How does a small helical protein hold on to a surface where greasy patches, exposed backbone and charges of both signs lie side by side? That is the problem posed by this site on YsnE, a putative N-acetyltransferase from Eubacteriales.

The target: MNYIVKRTTSEDVDFKFLEKQLDEELFQIYGEMQNNYSSHNTVRDLKTIIIYDDKKPIGCGCLKFLDCDLAEVKRVYVSLEYRNRGVAKIIVKEIEKLAIESNIKNIILQTGSRQKAAVNLYESMGYKLTENYGPYVNDNNSICMKKIV

The starting design, a 92-residue minibinder: SELEILESLFDLLSDEDIKFTKEEIKEILEKLREIIKKMKDKKERKWAMSMLNKLSKEHDKGVSPEKMVTMLASFVEPLIQFETGKPEYNYQ

This is the structural model for those sequences.
Amino acid sequence: MNYIVKRTTSEDVDFKFLEKQLDEELFQIYGEMQNNYSSHNTVRDLKTIIIYDDKKPIGCGCLKFLDCDLAEVKRVYVSLEYRNRGVAKIIVKEIEKLAIESNIKNIILQTGSRQKAAVNLYESMGYKLTENYGPYVNDNNSICMKKIV
Amino acid sequence: SELEILESLFDLLSDEDIKFTKEEIKEILEKLREIIKKMKDKKERKWAMSMLNKLSKEHDKGVSPEKMVTMLASFVEPLIQFETGKPEYNYQ
């Protein structure tokens, strides 16, 4: 139970390492349905949480500000060996703390309909289904959820 | 093209060395409005216009240029996605 929480940005090399693992896993799940349209057009300094087991980065997540009262949880990932140990819940809780500290009242997120473990986690943390938003408005494979914090 | 304009705006909004005035933020908001009005997909246009209206109101209320730039970069990103591809998925 000696996980270390780091607050950083999405430019952190440890985040980029975890993000690459996430992208590889998402490609296996969604393949051609997910298209990387350009890494040059992705916000690069998102507020980011990294979880460590000692020196090893094992999980991450980001917070993206959409408006003064709304932020999005993005890029939540836990290394396979560390799943089902509560790490994702720790990540999301730390992101919620960042949001509250930034005066954000509403947190929104998207996950894939095939990712039932993620949906169950967010429901257990008080997230509720909401209308699809942003890039997901036409995506039948998206489940969007929202929490008032 | 609209895509080229959006990509140029994103580059400017993401450049840490560029500071924007309140007037320049207003010009960006108006430019985005014109681009969004031309969008063909009804659901994408509806969401984009709703978000633009929220950001415009925040600008009118005096939200700092620095905060506006952060939120505008976050907003322009999906507008580029509408022009080029498919959604980015999150995963646990």

Every structure and outcome here is a computer prediction, with no measurement behind it. Each step edits the best binder so far, the incumbent. Edited residues are always the binder's, and the partners they contact are the target's.

## Step 1: Positions 58, 77 and 82

Changing glutamate 58 to tyrosine, glutamate 77 to proline and phenylalanine 82 to isoleucine ranks worse. In helix 4, the binder's Glu77 had a salt bridge to Lys64 and a hydrogen bond to the Val43 backbone. Proline makes neither and tends to disrupt helices, so it is the likeliest culprit. Tyr58 also forfeits a hydrogen bond to the Cys68 backbone.

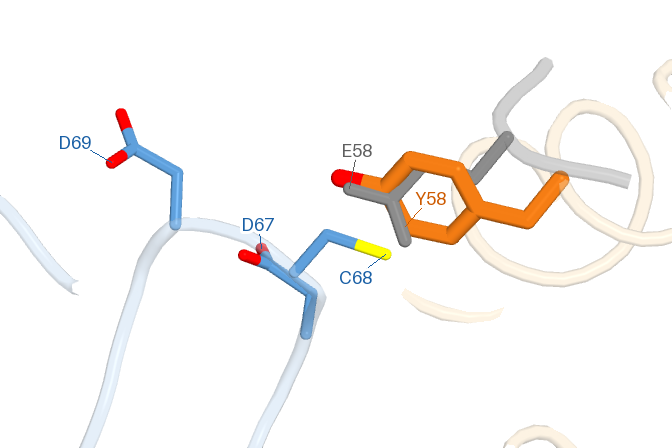
Glutamate 58 to tyrosine near Asp67 and Cys68, with the old side chain gray, the new one orange and target residues blue. Each close-up shows one of several predicted models, with close polar atoms joined by dashes; the description keeps to bonds found in a majority of the models.

## Step 2: The tail

With asparagine 90 to glycine and tyrosine 91 to glycine, computed binding goes down sharply. Both residues, in the binder's C-terminal tail, only grazed the target, so lost contacts explain little. Consecutive glycines may leave the tail too floppy.

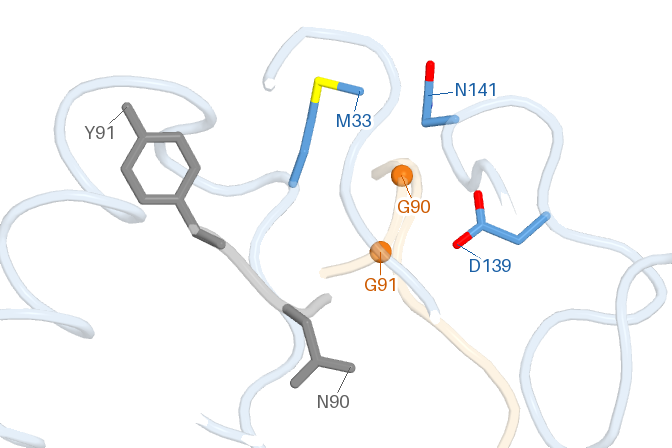
Both glycine edits near Met33, Asp139 and Asn141, with the old binder overlaid on the new pose.

## Step 3: Positions 10 and 77

Phenylalanine 10 to tyrosine plus glutamate 77 to aspartate ranks far worse. The binder's Phe10, in helix 1, rested against Asn41, Thr42 and Val43, but now the binder cannot be placed reliably. The added hydroxyl or the shorter acid could be responsible.

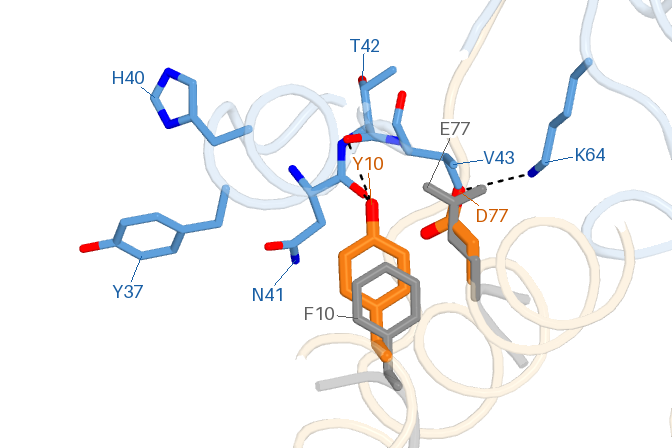
Phenylalanine 10 to tyrosine and glutamate 77 to aspartate, near Asn41, Thr42, Val43 and Lys64.

## Step 4: Positions 78 and 91

The modelled interface improves with proline 78 to methionine and tyrosine 91 to glycine. In helix 4, proline met only Pro135, while the longer methionine also reaches Leu66 and Tyr133. Gly91 gains a backbone hydrogen bond with Val76, so this glycine is tolerable here, with the binder's Asn90 intact. Both edits carry forward.

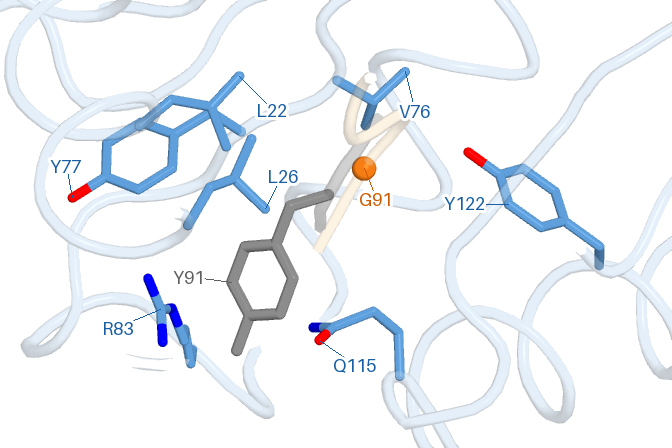
Tyrosine 91 to glycine, near Val76, Tyr77 and Gln115.

## Step 5: Positions 58 and 77

Glutamate 58 to arginine, paired with glutamate 77 to glutamine, ranks worse. In helix 3, arginine replaces an awkward like-charge encounter with salt bridges to Asp67 and Asp69, but gives up the bond to the Cys68 backbone. Gln77 reduces the Lys64 salt bridge to a hydrogen bond. These losses may outweigh the gains.

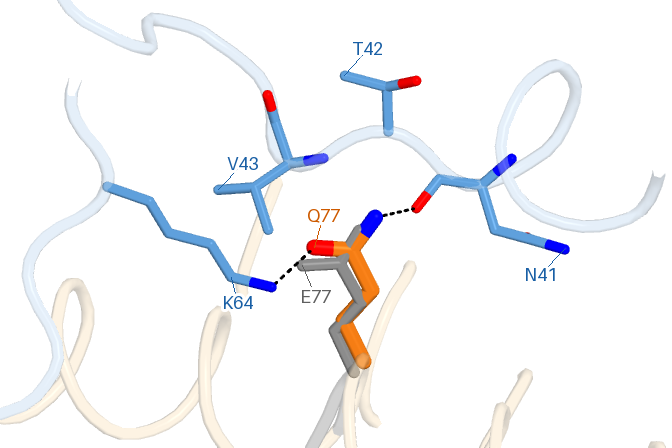
Glutamate 77 to glutamine, near Asn41, Val43 and Lys64.

## Step 6: Positions 7, 43 and 58

Computed binding goes down steeply after glutamate 7 to serine, lysine 43 to serine and glutamate 58 to lysine. The old residues lay near Asn41, Val137 and Asp67 respectively. No trustworthy pose emerges, so contacts cannot identify the cause.

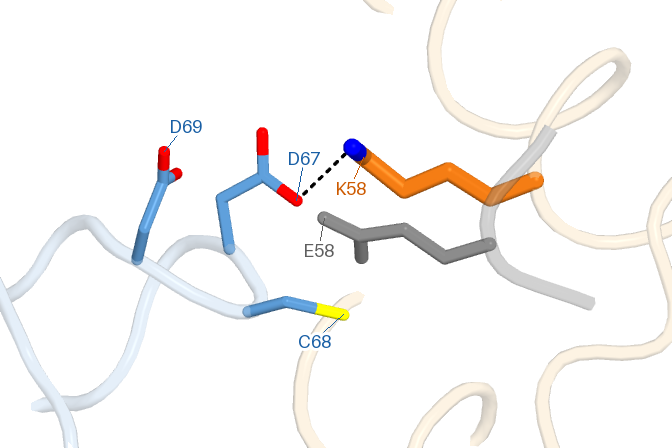
Glutamate 58 to lysine, near Asp67, Cys68 and Asp69.

## Step 7: Positions 43 and 71

With lysine 43 to tyrosine and methionine 71 to tryptophan, the modelled interface deteriorates. Tyr43, in helix 3, only brushes the Val137 that lysine leaned on. Trp71, in helix 4, adds Phe65 to methionine's contacts, but the binder's Glu58 loses its bond to Cys68, perhaps crowded by the large ring.

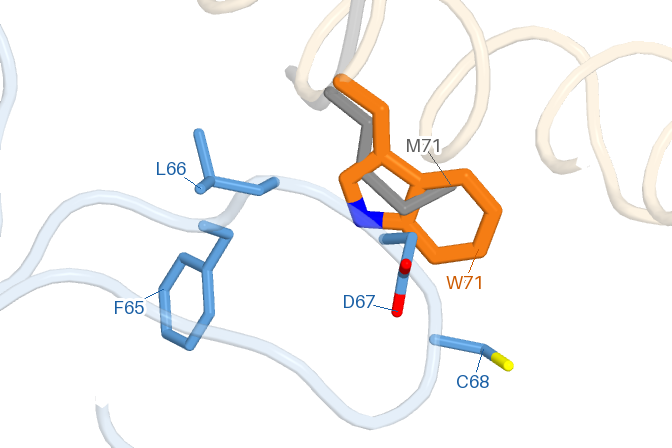
Methionine 71 to tryptophan, against Phe65 through Cys68.

## Step 8: Positions 16 and 44

Glutamate 16 to lysine and glutamate 44 to tyrosine together rank better, and both join the incumbent. The loop glutamate sat close to the acidic Asp45, whereas lysine lies against it and forms a salt bridge with Glu11. In helix 3, Tyr44 covers Gly134 and Val137, where glutamate made little contact. Either could supply the gain.

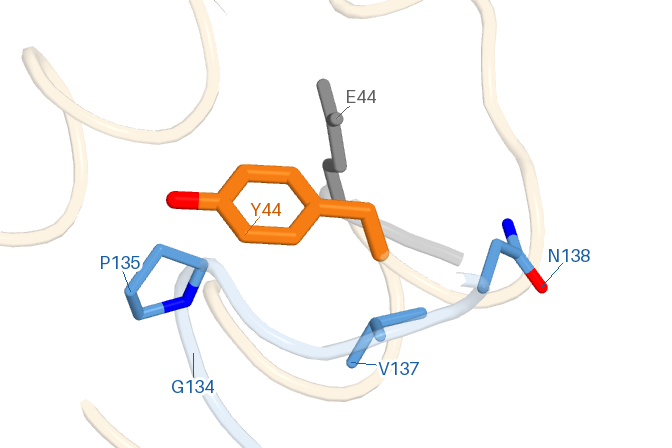
Glutamate 44 to tyrosine, near Gly134, Pro135 and Val137.

## Step 9: Positions 58, 88 and 89

The combination of glutamate 58 to valine, glutamate 88 to tyrosine and tyrosine 89 to tryptophan ranks far worse. The tail rearranges: Tyr88 cannot keep glutamate's salt bridges to Lys64 and Arg75, and Trp89 leaves Leu26, Tyr30 and its hydrogen-bond partner Asp139. Val58 also loses the bond to Cys68.

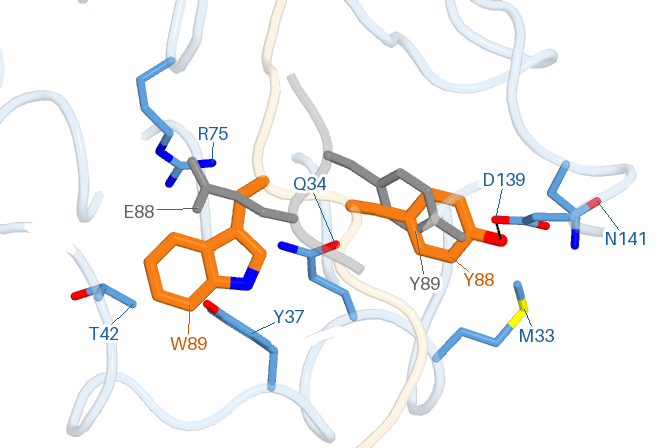
Glutamate 88 to tyrosine and tyrosine 89 to tryptophan, near Tyr37, Arg75 and Asp139.

## Step 10: Positions 47, 58 and 90

Tryptophan 47 to histidine, glutamate 58 to isoleucine and asparagine 90 to aspartate send computed binding far down. Asp90 gains salt bridges to Lys74 and Arg75 but sheds most of asparagine's hydrogen bonds to target backbone, since a carboxylate cannot donate them. His47 offers Tyr133 a smaller ring, and Ile58 cannot hydrogen-bond to Cys68. The blame may be shared.

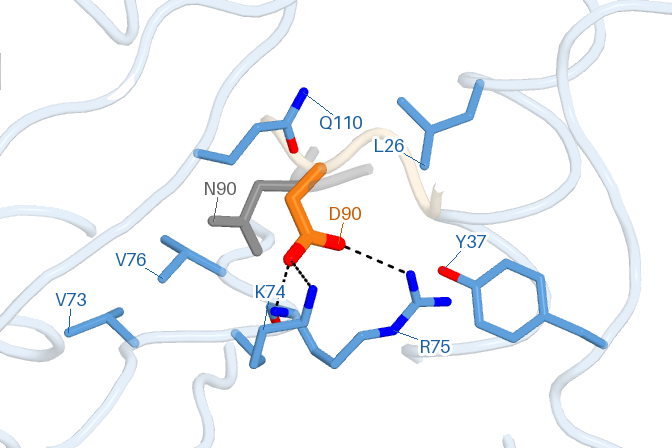
Asparagine 90 to aspartate, near Val73, Lys74, Arg75 and Gln110.

## Step 11: Positions 41, 71 and 82

After aspartate 41 to asparagine, methionine 71 to phenylalanine and phenylalanine 82 to isoleucine, the modelled interface improves. Phe71 keeps methionine's partners, Phe65 through Cys68, and may fit them more snugly. Ile82, also in helix 4, adds Gly134 to its Pro135 contact, while the loop asparagine loses a hydrogen bond to Asn138. All three carry forward, with the credit unresolved.

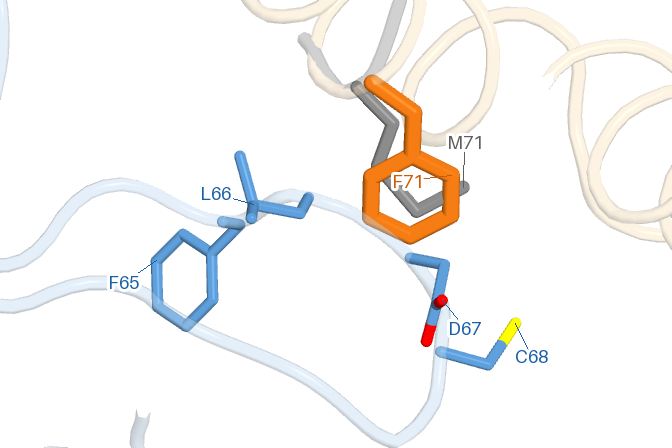
Methionine 71 to phenylalanine, against Phe65 through Cys68.

## Step 12: Positions 51, 63 and 70

The design ranks worse with methionine 51 to histidine, valine 63 to methionine and threonine 70 to phenylalanine. His51 adds a hydrogen bond to the Leu66 backbone, but Met63 and Phe70 largely lose touch with Cys68 and Phe65 respectively. Larger side chains seem to fit these spots less well.

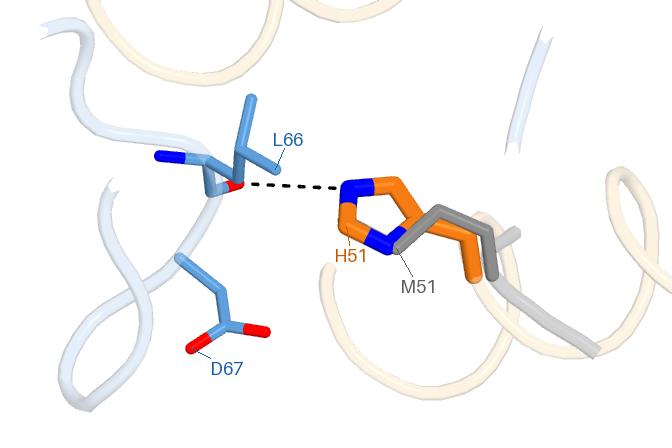
Methionine 51 to histidine, beside Leu66 and Asp67.

## Step 13: Positions 10 and 88

Phenylalanine 10 to leucine with glutamate 88 to glutamine leaves computed binding about level, so the incumbent stays. Leucine retains Asn41 and Thr42. Glutamine loses the salt bridges but hydrogen-bonds to Lys74 and keeps the backbone bond to Tyr136, suggesting that charge is dispensable here.

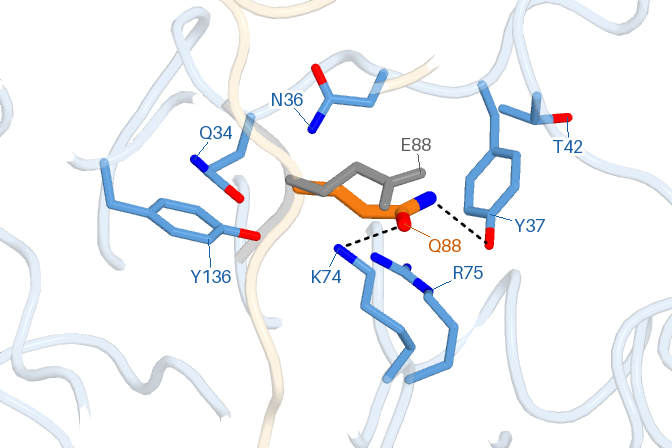
Glutamate 88 to glutamine, near Lys74, Arg75 and Tyr136.

## Step 14: Positions 74 and 90

The modelled interface deteriorates on changing serine 74 to isoleucine and asparagine 90 to tryptophan. In helix 4, isoleucine adds nonpolar contact but removes serine's hydrogen bond to the Phe65 backbone. Trp90 turns toward Leu22 and Leu26, abandoning asparagine's bonds, perhaps because it is too big for the original spot.

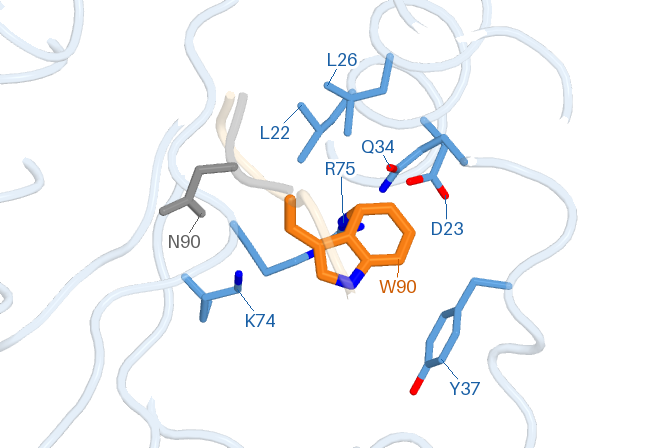
Asparagine 90 to tryptophan, near Leu22, Leu26 and Arg75.

## Step 15: Positions 54 and 77

Lysine 54 to valine alongside glutamate 77 to isoleucine ranks far worse. Position 54, in helix 3, loses its salt bridge to Asp67. Position 77 loses its bridges to Lys64 and Arg75 and its bond to Val43. Nonpolar side chains probably leave these groups poorly satisfied.

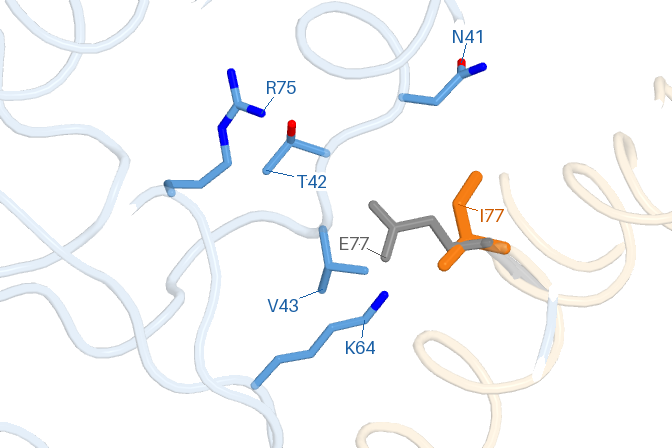
Glutamate 77 to isoleucine, near Val43, Lys64 and Arg75.

## Step 16: Positions 44 and 58

Tyrosine 44 to leucine and glutamate 58 to histidine leave the ranking essentially unchanged, and neither is kept. Leucine holds Val137 but drops tyrosine's hydrogen bond to the Pro135 backbone. Histidine trades repulsion from Asp67 for a hydrogen bond to it, while losing the bond to Cys68. These effects may be small, or may cancel.

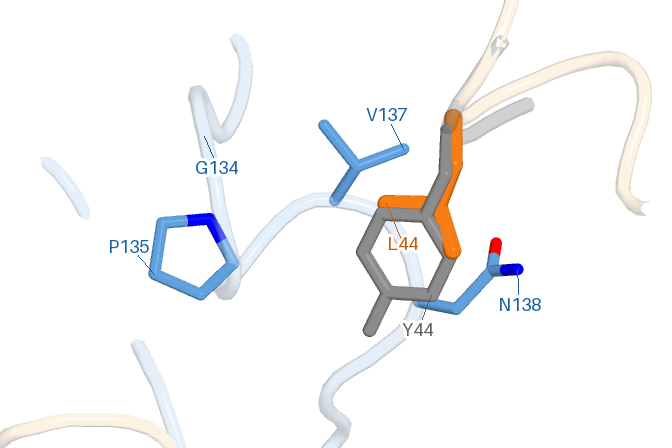
Tyrosine 44 to leucine, near Pro135 and Val137.

## Step 17: Positions 7, 54 and 55

Computed binding goes down with glutamate 7 to aspartate, lysine 54 to methionine and leucine 55 to arginine. Asp7 and Met54 make no lasting contact. Arg55 takes over the Asp67 salt bridge, but the binder's Met51 and Glu58 lose contacts, so shifting the charge along helix 3 may unsettle its fit.

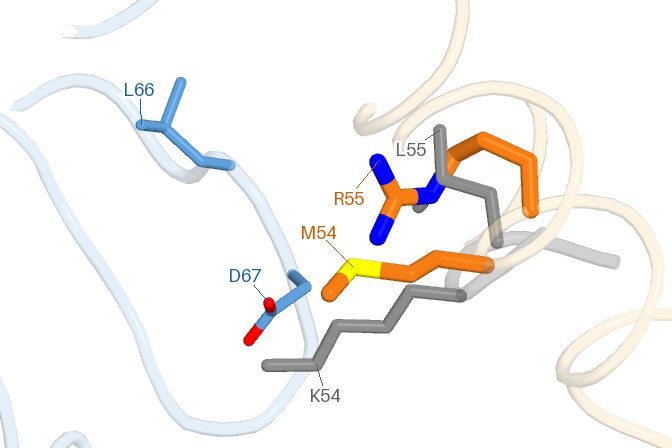
Lysine 54 to methionine and leucine 55 to arginine, near Leu66 and Asp67.

## Step 18: Positions 44 and 90

With tyrosine 44 to glutamine and asparagine 90 to leucine, the design ranks about the same, and the incumbent stands. Gln44 keeps only Val137. Leu90, close to asparagine in size, preserves the backbone bond to Gln110 and nestles against Val76, Leu109 and Tyr122, which may offset the lost side-chain hydrogen bonds.

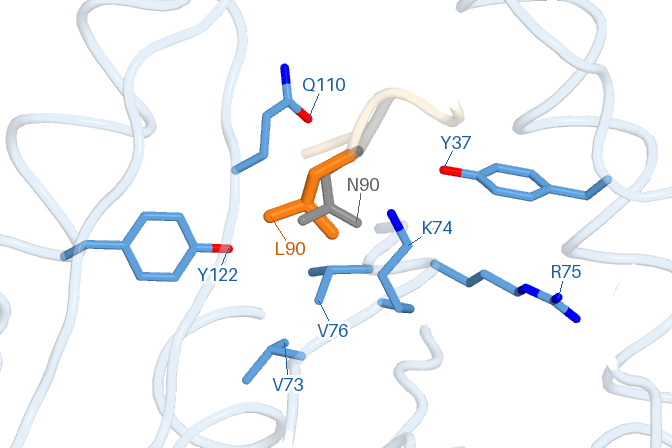
Asparagine 90 to leucine, near Val76, Gln110 and Tyr122.

## What the target wants

The overall best comes from step 11 and ranks far better than the start, with a confidently predicted interface. It carries Lys16, Asn41, Tyr44, Phe71, Met78, Ile82 and Gly91.

Its sequence: SELEILESLFDLLSDKDIKFTKEEIKEILEKLREIIKKMKNKKYRKWAMSMLNKLSKEHDKGVSPEKMVTFLASFVEMLIQIETGKPEYNGQ

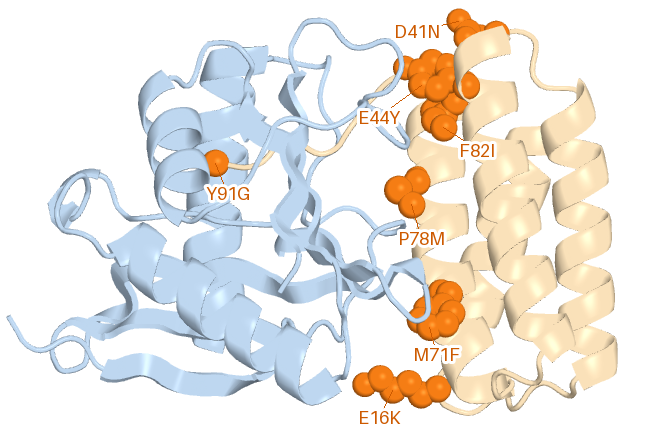
The final complex, with the target pale blue, the binder pale orange and the changed side chains as orange spheres.

Because the edits came in groups, the lessons for single positions are inferences. The predictions favor nonpolar side chains at binder positions 71, 78 and 82, covering the target's Phe65 to Cys68 stretch and its Pro135 loop, with Trp47 alongside. They favor lysines at 16 and 54, facing target acids, and glutamate at 77, between the target's Lys64, Arg75 and Val43 backbone. Every design that replaced that glutamate ranked worse.

In the binder's tail, the predictions favor Tyr89, a medium-sized neutral residue at 90 and glycine at 91, where the backbone pairs with the target. Position 88 accepts glutamate or glutamine, and 44 appears forgiving.

Avoid consecutive glycines in the tail, tryptophan at 71, 89 or 90, and extra bulk at 63, 70 or 74. Be wary, too, of new salt bridges that cost hydrogen bonds to the target's backbone: at binder positions 58 and 90, that trade appeared only in designs with lower computed binding.